# Tuning a nanobody against the strands and helices of a NUDIX hydrolase

This site confronts a binder with mixed chemistry: hydrophobic side chains lie among charged ones and exposed backbone groups. Covering the greasy parts can pay, but any polar group buried along the way needs a partner to replace the water it loses.

The target is a NUDIX hydrolase from an unclassified Candidatus Saccharibacteria organism: MPFTKLSPEDIRRHKGTSFTGVTTVFWCYDDSCRLFLAKRSKNARDEHGRWDPGAGGLKHGQTLEDNVRRELEEEYGVEPLRLEFIGYRDVFRELDDGTPTHWLAMDFAAKIDPLKLRINESDIFDDFGWFSLDKLPSPLHSQIDPFLRLHGDKLKTIMLNV

The starting binder is a 116-residue nanobody (VHH): EVQLVESGGGLVQAGGSLGLSCSASGLPFSTWRMGWYRQAPGKQREFVARINFKGKTDYADTVKGRFTISRDNAKNTVYLQMNSLKPEDTAVYYCSSDFLGMPEYWGQGTLVTVSS

In silico complex, binder last:
Amino acid sequence: MPFTKLSPEDIRRHKGTSFTGVTTVFWCYDDSCRLFLAKRSKNARDEHGRWDPGAGGLKHGQTLEDNVRRELEEEYGVEPLRLEFIGYRDVFRELDDGTPTHWLAMDFAAKIDPLKLRINESDIFDDFGWFSLDKLPSPLHSQIDPFLRLHGDKLKTIMLNV
Amino acid sequence: EVQLVESGGGLVQAGGSLGLSCSASGLPFSTWRMGWYRQAPGKQREFVARINFKGKTDYADTVKGRFTISRDNAKNTVYLQMNSLKPEDTAVYYCSSDFLGMPEYWGQGTLVTVSS
Repeated sequence: MPFTKLSPEDIRRHKGTSFTGVTTVFWCYDDSCRLFLAKRSKNARDEHGRWDPGAGGLKHGQTLEDNVRRELEEEYGVEPLRLEFIGYRDVFRELDDGTPTHWLAMDFAAKIDPLKLRINESDIFDDFGWFSLDKLPSPLHSQIDPFLRLHGDKLKTIMLNV
Repeated sequence: EVQLVESGGGLVQAGGSLGLSCSASGLPFSTWRMGWYRQAPGKQREFVARINFKGKTDYADTVKGRFTISRDNAKNTVYLQMNSLKPEDTAVYYCSSDFLGMPEYWGQGTLVTVSS
């Protein structure tokens, strides 16, 4: 098969399918140990109606921390007061047509002042809120329980160490 | 420090109109839900109107069709236009701000008196 240059749209379509995708996930928390979560709309790729943390694919040429800081500025107009790497997850799923996918999710805890967080233009979310860990909203994104089993203790330790 | 400051209150004849405004500072105004509540002497504070970050409005049944809430995000200001005023609209009107999971913030209030 001859070499074919991929357009940016083709590269986006192949991420996670033809090659492993990398995404950063940012668990935003405040001084009161609350997490900022967003409810996915019908315009989101999947998991409609479920509450989720912020995430964005790793942009070529950016470090993981640079990618998180860029996403926080773009989506929430905010610079984190603290940014800590929690750990990674291998996420194996399928597209609707059965195509297997693989993403490396790089989880970060990001301390945010809620009085500075702006919701910039986003049609992929219907609602937003701050939730204590013992009163998380329902329903949650399917990958949140796996995250909490693997990294939940570390996230909690980071949040309590305000 | 979050501050909500109401203005525009006063004395008005029944059937008249009055516009209230509320300036907000210390929060990301365009993101937070803004609202108006009122409290007549000896009564509980009651909901009047609110407007979310997408501009969706909600009104108490007692004011529907007479009152209009709006927001100007460039001026960090929320408004309440009150038409066809009745003596039972007499109250101190409070500006409020909230966001799911966060404490509510309140202004000091502005008095509206509707004379018969």

Numbering is sequential along each chain, with no antibody scheme. All structures and binding outcomes here are computed, not measured. Each candidate is built on the best design so far, the parent, and compared with it. Swaps are always in the binder.

## CDR1 and CDR3 along the target's backbone

The first candidate swaps Pro28 to Val in CDR1 and Leu100 to Ile in CDR3. Pro28 rests on target Leu115 and Leu117. Leu100 lies against target Gly129 and Phe131 and makes a backbone hydrogen bond with Trp130.

The predicted affinity rises, and this becomes the parent. Val28 hydrogen bonds backbone to backbone with target Leu115 and lies along Lys116, Leu117 and Arg118, while Ile100 keeps the leucine's contacts. Binder Thr31 also gains a bond to the target's Leu117 backbone, and Phe53 reaches target Ile119. Valine supplies the backbone NH that proline lacks, a plausible explanation, though neither swap is tested alone.

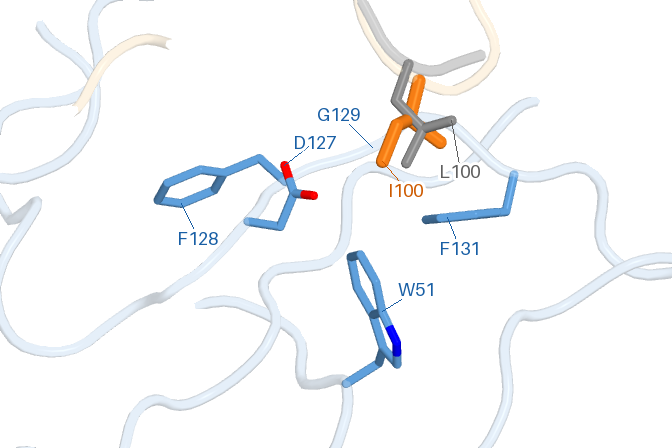
Leu100 to Ile near target Gly129 and Phe131, with the old side chain gray, the new one orange and the target's residues blue. Throughout, dashed lines are the polar contacts of just the one model drawn; the text counts only contacts that most of the models share.

Next come Thr31 to Ser and Phe99 to Ile. Thr31 bonds to the backbone of target Leu117 and Ile119 and leans on Ile119. Phe99, in CDR3, spreads over target Phe36, Ile119, Phe128, Gly129 and Trp130.

Under these swaps, modelled binding is about the same, so the parent stays. Ser31 keeps just the Ile119 backbone bond, and Ile99 touches only target Phe128. Apparently the aromatic ring's broad reach is dispensable.

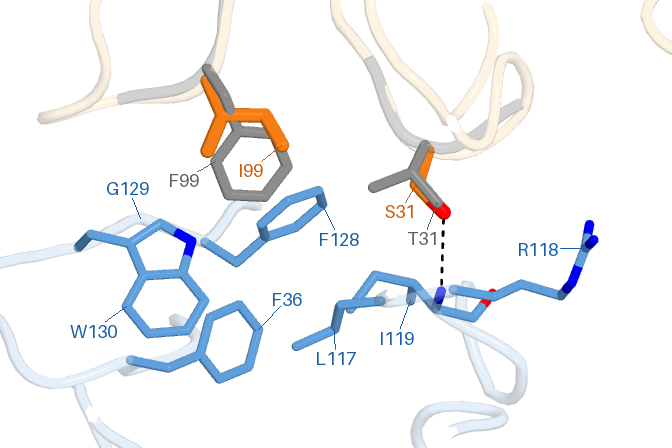
Phe99 to Ile and Thr31 to Ser, with target Phe36, Ile119, Phe128 and Trp130.

Within CDR3, a candidate takes Gly101 to Lys and Tyr105 to Val. The glycine's backbone hydrogen bonds to target Arg34, and the tyrosine covers target Leu115.

This binder is predicted to be far looser than the parent. Neither new residue holds a steady contact, and Val28 loses its backbone bond to target Leu115. CDR2 picks up contacts with target Asp126, to no evident benefit. Lysine may be unwelcome near an arginine, and valine is probably too short to stand in for tyrosine.

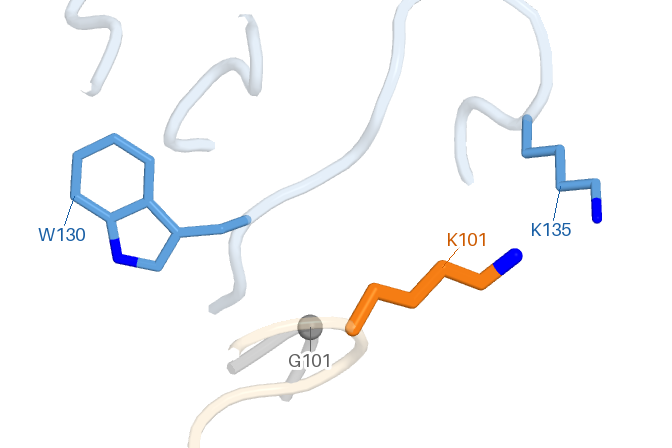
Gly101 to Lys, with target Trp130 and Lys135.

## CDR2 and its neighbors around target Ile119 and Phe128

Another candidate pairs Phe53 to Ile with Phe99 to Leu. Phe53, in CDR2, spans target Ile119, Ser122, Asp126, Asp127 and Phe128, and Phe99 covers the adjoining hydrophobic patch.

With these in place, the target is predicted to be engaged less well. Ile53 retains only target Phe128, while Leu99 touches Phe128 and Trp130. Since an aliphatic residue at 99 was tolerated earlier, the lost ring at 53 is the likelier cause.

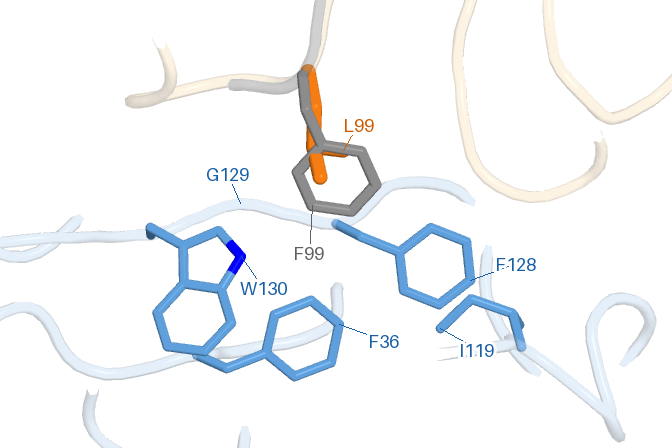
Phe99 to Leu, with target Phe36, Ile119, Phe128 and Trp130.

Now take Gly26 to Leu and Lys54 to Thr. Gly26 only grazes target Leu115. Lys54, in CDR2, bonds to the backbone of target Ser122 and Phe125, rests on Ser122 and forms a salt bridge with Asp126.

The pair probably impairs binding severely, going by the model. Leu26 gains no real contact, and Thr54 has no lasting hold on the target. Threonine seems too short to reach the lysine's polar partners, although replacing a flexible glycine could carry its own cost.

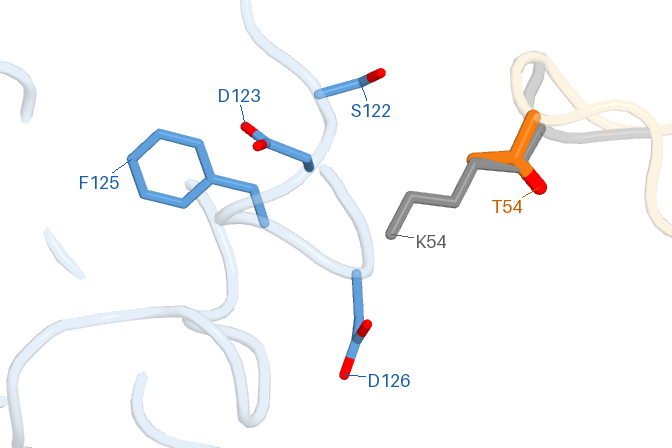
Lys54 to Thr, with target Ser122, Phe125 and Asp126.

In CDR1, the next swaps are Leu27 to Met and Thr31 to Phe. Leu27 just brushes target Leu115, while Thr31 bonds to the backbone of target Leu117 and Ile119.

The computed verdict is strongly unfavorable. Met27 stays as peripheral as the leucine. Phe31 leans on target Arg118 and Ile119 without the hydrogen bonds, and binder Phe53, Lys54 and Phe99 all shed contacts. That spread suggests the bulky ring pushes neighboring loops out of position.

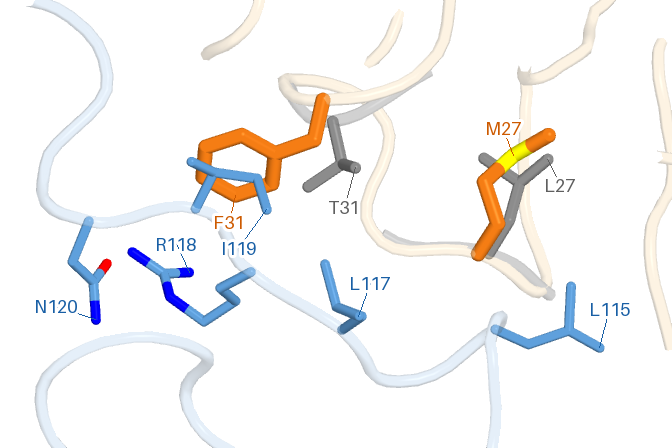
Thr31 to Phe and Leu27 to Met, with target Leu115, Leu117, Arg118 and Ile119.

## Position 102 at target Pro114 and Trp130, and the flanking loops

This candidate combines Phe99 to Ile with Met102 to Leu. Phe99 still has its wide footprint around target Phe128, and Met102, in CDR3, sits against target Pro114 and Trp130.

Predicted affinity goes up, and both swaps carry forward into a new parent. Ile99 again touches only target Phe128, binder Thr31 shifts from target Ile119 onto Phe128, and Leu102 keeps the methionine's partners. The contacts alone don't explain the gain. Leucine, being less flexible, may fill the same space at a lower entropic cost, but its effect isn't isolated.

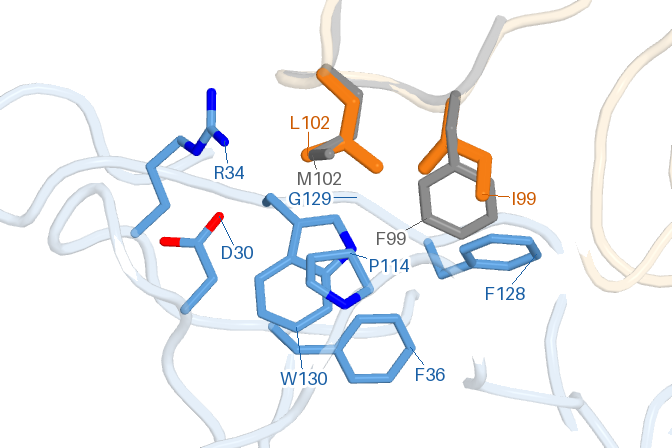
Phe99 to Ile and Met102 to Leu, with target Pro114, Phe128 and Trp130.

From that parent come Phe53 to Val and Leu102 to Met. Phe53 touches target Ile119, Ser122 and the stretch from Phe125 to Phe128, while Leu102 touches Pro114 and Trp130.

Under this pair, predicted binding is worse. Val53 reaches only target Phe128, and Met102 has the same partners as the leucine. As with isoleucine, a smaller side chain at 53 leaves surface uncovered, though the return to methionine may contribute.

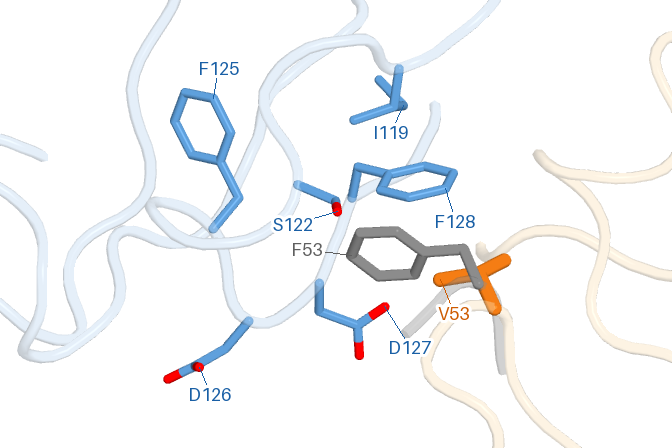
Phe53 to Val, with target Ile119, Ser122, Asp126 and Phe128.

Next are Leu27 to Phe and Thr31 to Ala. Leu27 hardly meets target Leu115. Thr31 bonds to the backbone of target Leu117 and Ile119 and rests on Phe128.

The candidate is predicted to be on par with the parent, which stays. Phe27 settles onto target Leu115, while Ala31 only skims the threonine's partners, and binder Ser30 loses a hydrogen bond to target Arg118. A gain and a loss may be cancelling, or both may be minor.

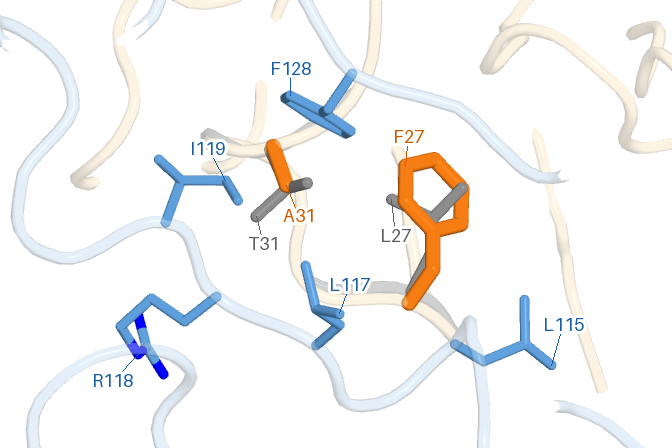
Thr31 to Ala and Leu27 to Phe, with target Leu115, Leu117, Ile119 and Phe128.

A related candidate pairs Thr31 to Ala with Asp98 to Ser. Thr31 has the contacts just described, and Asp98, in CDR3, has no steady partner on the target.

In the model, the target is engaged about as well as before, and neither swap is kept. Ala31 again makes only glancing contact, Ser30 again lets go of target Arg118, and Ser98 finds no partner. Position 31 seems to tolerate small residues even without the hydroxyl.

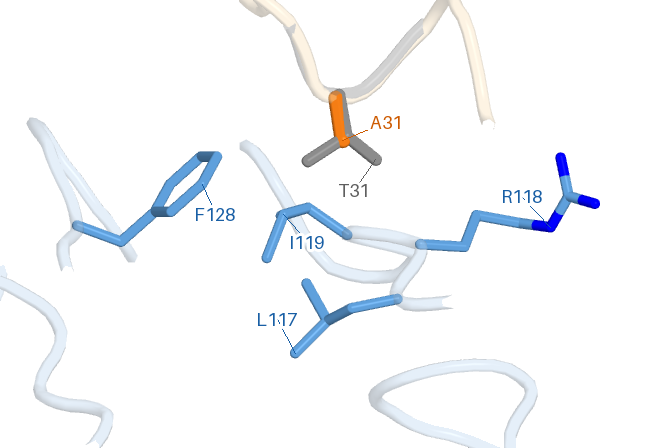
Thr31 to Ala, with target Leu117, Arg118, Ile119 and Phe128.

Then come Val28 to Asn and Leu102 to Gly. Val28 pairs with the backbone of target Leu115 and lies along Lys116 to Arg118. Leu102 covers target Pro114 and Trp130.

These swaps are expected to impair binding. Asn28 bonds to target Arg118 and the backbone of Lys116 and Leu117, but gives up the Leu115 pairing. Gly102 scarcely reaches target Arg34 and Trp130. The new polar bonds may do little more than replace bonds to water, while hydrophobic cover is lost.

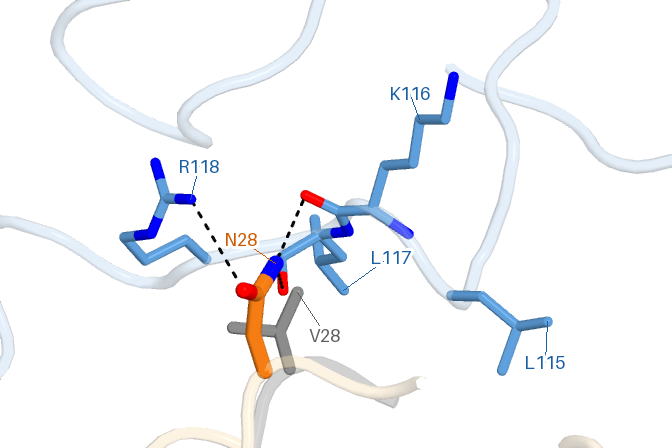
Val28 to Asn, with target Leu115, Lys116, Leu117 and Arg118.

The following candidate takes Ser30 to Arg and Leu102 to Thr. Ser30, in CDR1, hydrogen bonds to target Arg118, and Leu102 bridges target Pro114 and Trp130.

Here the predicted verdict is heavily unfavorable. Arg30 makes no stable contact, and Thr102 keeps only target Trp130. Binder Val28 also slips off target Leu117, and Phe53 off Ile119. Repulsion between the arginines and poorer filling at 102 are both plausible causes.

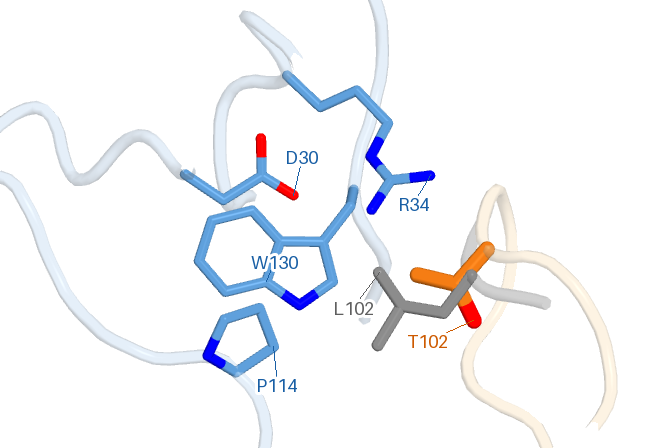
Leu102 to Thr, with target Arg34, Pro114 and Trp130.

## The target's Ser122 to Phe131 stretch and the Leu115 rim

Consider Lys54 to His with Ile99 to Trp. In this parent, Lys54 rests on target Ser122, bonds to the Phe125 backbone and pairs with Asp126. Ile99 touches target Phe128.

The modelled affinity falls sharply. His54 bonds to the backbone of target Ser122 and Phe125 but lacks the salt bridge. Trp99 reaches target Phe36, Leu117, Ile119, Phe128 and Trp130, while binder Ser30, Thr31 and Phe53 each lose a contact. The indole may be too large to fit without disturbing its neighbors.

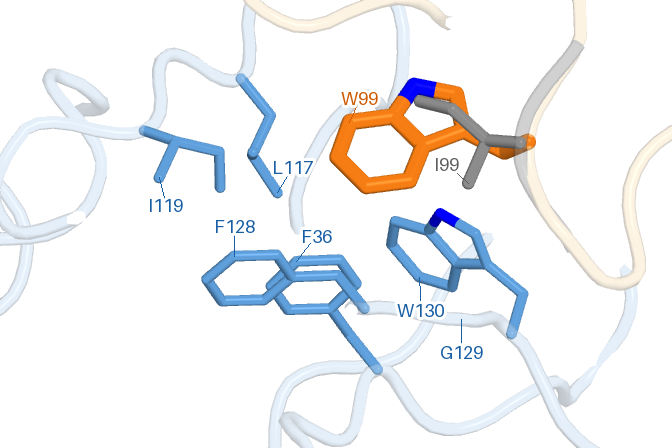
Ile99 to Trp, with target Phe36, Leu117, Ile119, Phe128 and Trp130.

Lys54 to His is then paired with Ile100 to Gln. Lys54 starts from the same contacts, and Ile100 lies on target Gly129 and Phe131 with a backbone bond to Trp130.

Under these swaps, predicted binding is essentially unaffected, and the parent stays. His54 bonds to the target backbone as before, and Gln100 preserves the Trp130 bond and the Phe131 contact. This points to tryptophan as the main problem in the previous candidate. It also suggests that backbone bonds matter more at 54 than the salt bridge does.

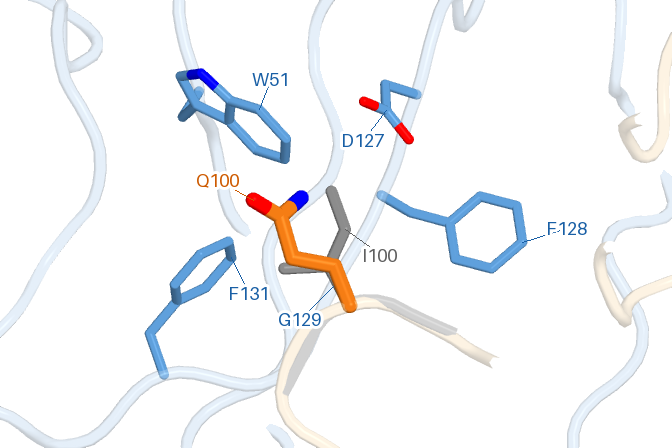
Ile100 to Gln, with target Phe128, Gly129 and Phe131.

Another combination is Leu27 to Phe with Asp98 to Ser. Leu27 is at the fringe of target Leu115, and Asp98 has no steady target contact.

This binder is predicted to be tighter and becomes the parent. Phe27 makes solid contact with target Leu115, while Ser98 stays unengaged and might act indirectly on its loop. Each swap was neutral alongside Ala31, so either that alanine masked a benefit or the swaps help only together.

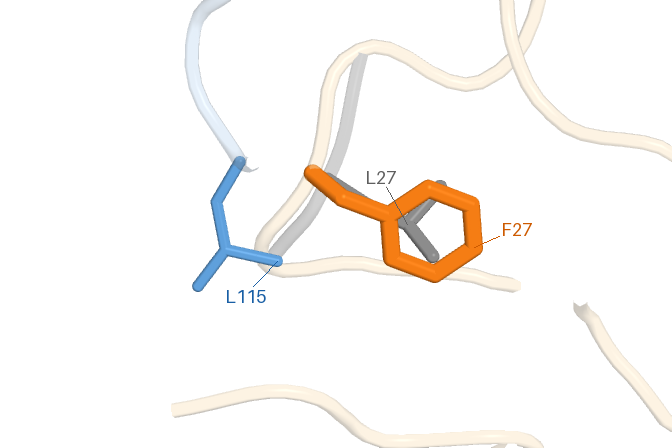
Leu27 to Phe, with target Leu115.

Back in CDR3, a candidate swaps Ile100 to Leu and Leu102 to His. Ile100 holds target Gly129, Phe131 and the Trp130 backbone, and Leu102 sits on Pro114 and Trp130.

With these in place, the target is predicted to be engaged far less well. His102 has no steady contact. Leu100 touches target Arg34, Trp130 and Phe131 but loses the backbone bond. Binder Gly101 releases target Arg34, which pairs with binder Glu104 instead, and Tyr105 leaves target Leu115. Leu100 made the backbone bond in the starting design, so the polar histidine is the likelier source of disruption.

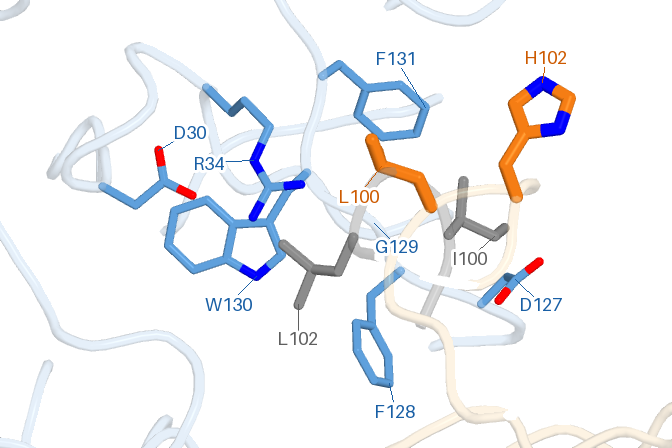
Ile100 to Leu and Leu102 to His, with target Arg34, Gly129, Trp130 and Phe131.

A further candidate takes Phe27 to Ile and Phe53 to Arg. Phe27 covers target Leu115, and Phe53 spans target Ile119, Ser122, Asp126, Asp127 and Phe128.

By prediction, this pair weakens binding. Ile27 only grazes target Leu115. Arg53 keeps target Ile119, Ser122 and Phe128 but, despite its charge, engages neither aspartate. A flat ring seems to cover each spot better, though the effects can't be separated.

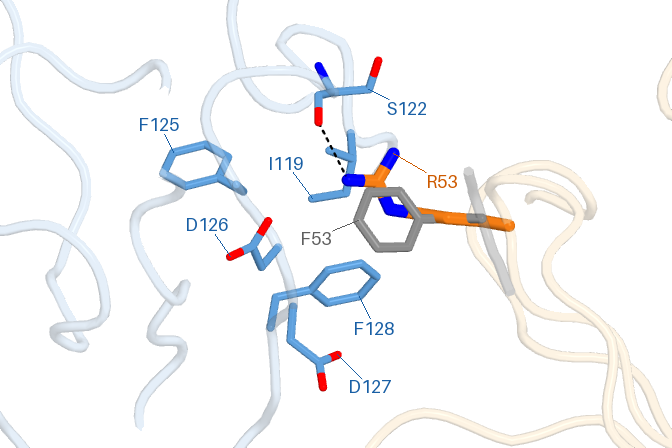
Phe53 to Arg, with target Ile119, Ser122, Asp126, Asp127 and Phe128.

## The whole interface

The best design carries Leu27 to Phe, Pro28 to Val, Asp98 to Ser, Phe99 to Ile, Leu100 to Ile and Met102 to Leu. It is predicted to bind far better than the start, with a confidently modelled interface.

Its sequence is: EVQLVESGGGLVQAGGSLGLSCSASGFVFSTWRMGWYRQAPGKQREFVARINFKGKTDYADTVKGRFTISRDNAKNTVYLQMNSLKPEDTAVYYCSSSIIGLPEYWGQGTLVTVSS

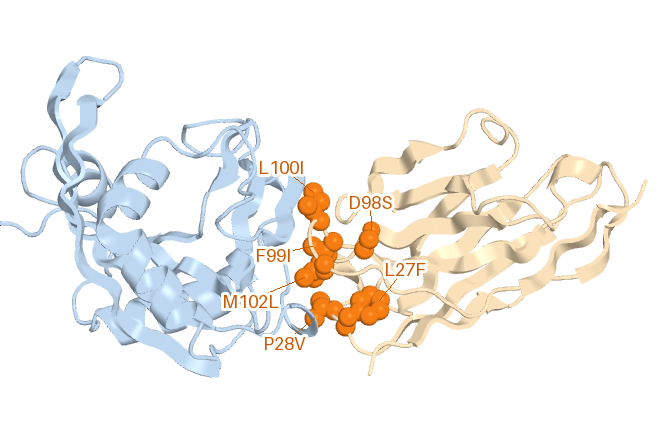
The whole final complex, with the target pale blue, the binder pale orange and the side chains that differ from the start as orange spheres.

Since the swaps came in pairs, preferences at single positions are inferences. The predictions favor surrounding target Leu115 with the binder's Val2, Phe27, Trp32 and Tyr105, with Val28 pairing to its backbone. Position 31 suits a small residue, and Ser30 supplies a partner for target Arg118.

In CDR2, they favor phenylalanine at 53, across target Ile119 and Phe128, and a residue at 54 that reaches the backbone of target Ser122 and Phe125, as lysine and histidine do. In CDR3, isoleucine is enough at 99, and position 100 should keep its backbone bond to target Trp130. Glycine suits 101, beside target Arg34, and leucine suits 102, on target Pro114 and Trp130.

The predictions argue against a bulky ring at 31, tryptophan at 99, positive charge at 30 or 101, short side chains at 53, 54 or 105, and tiny or polar residues at 102. A wider footprint for one residue seems worth having only if its neighbors keep their own hold on the target.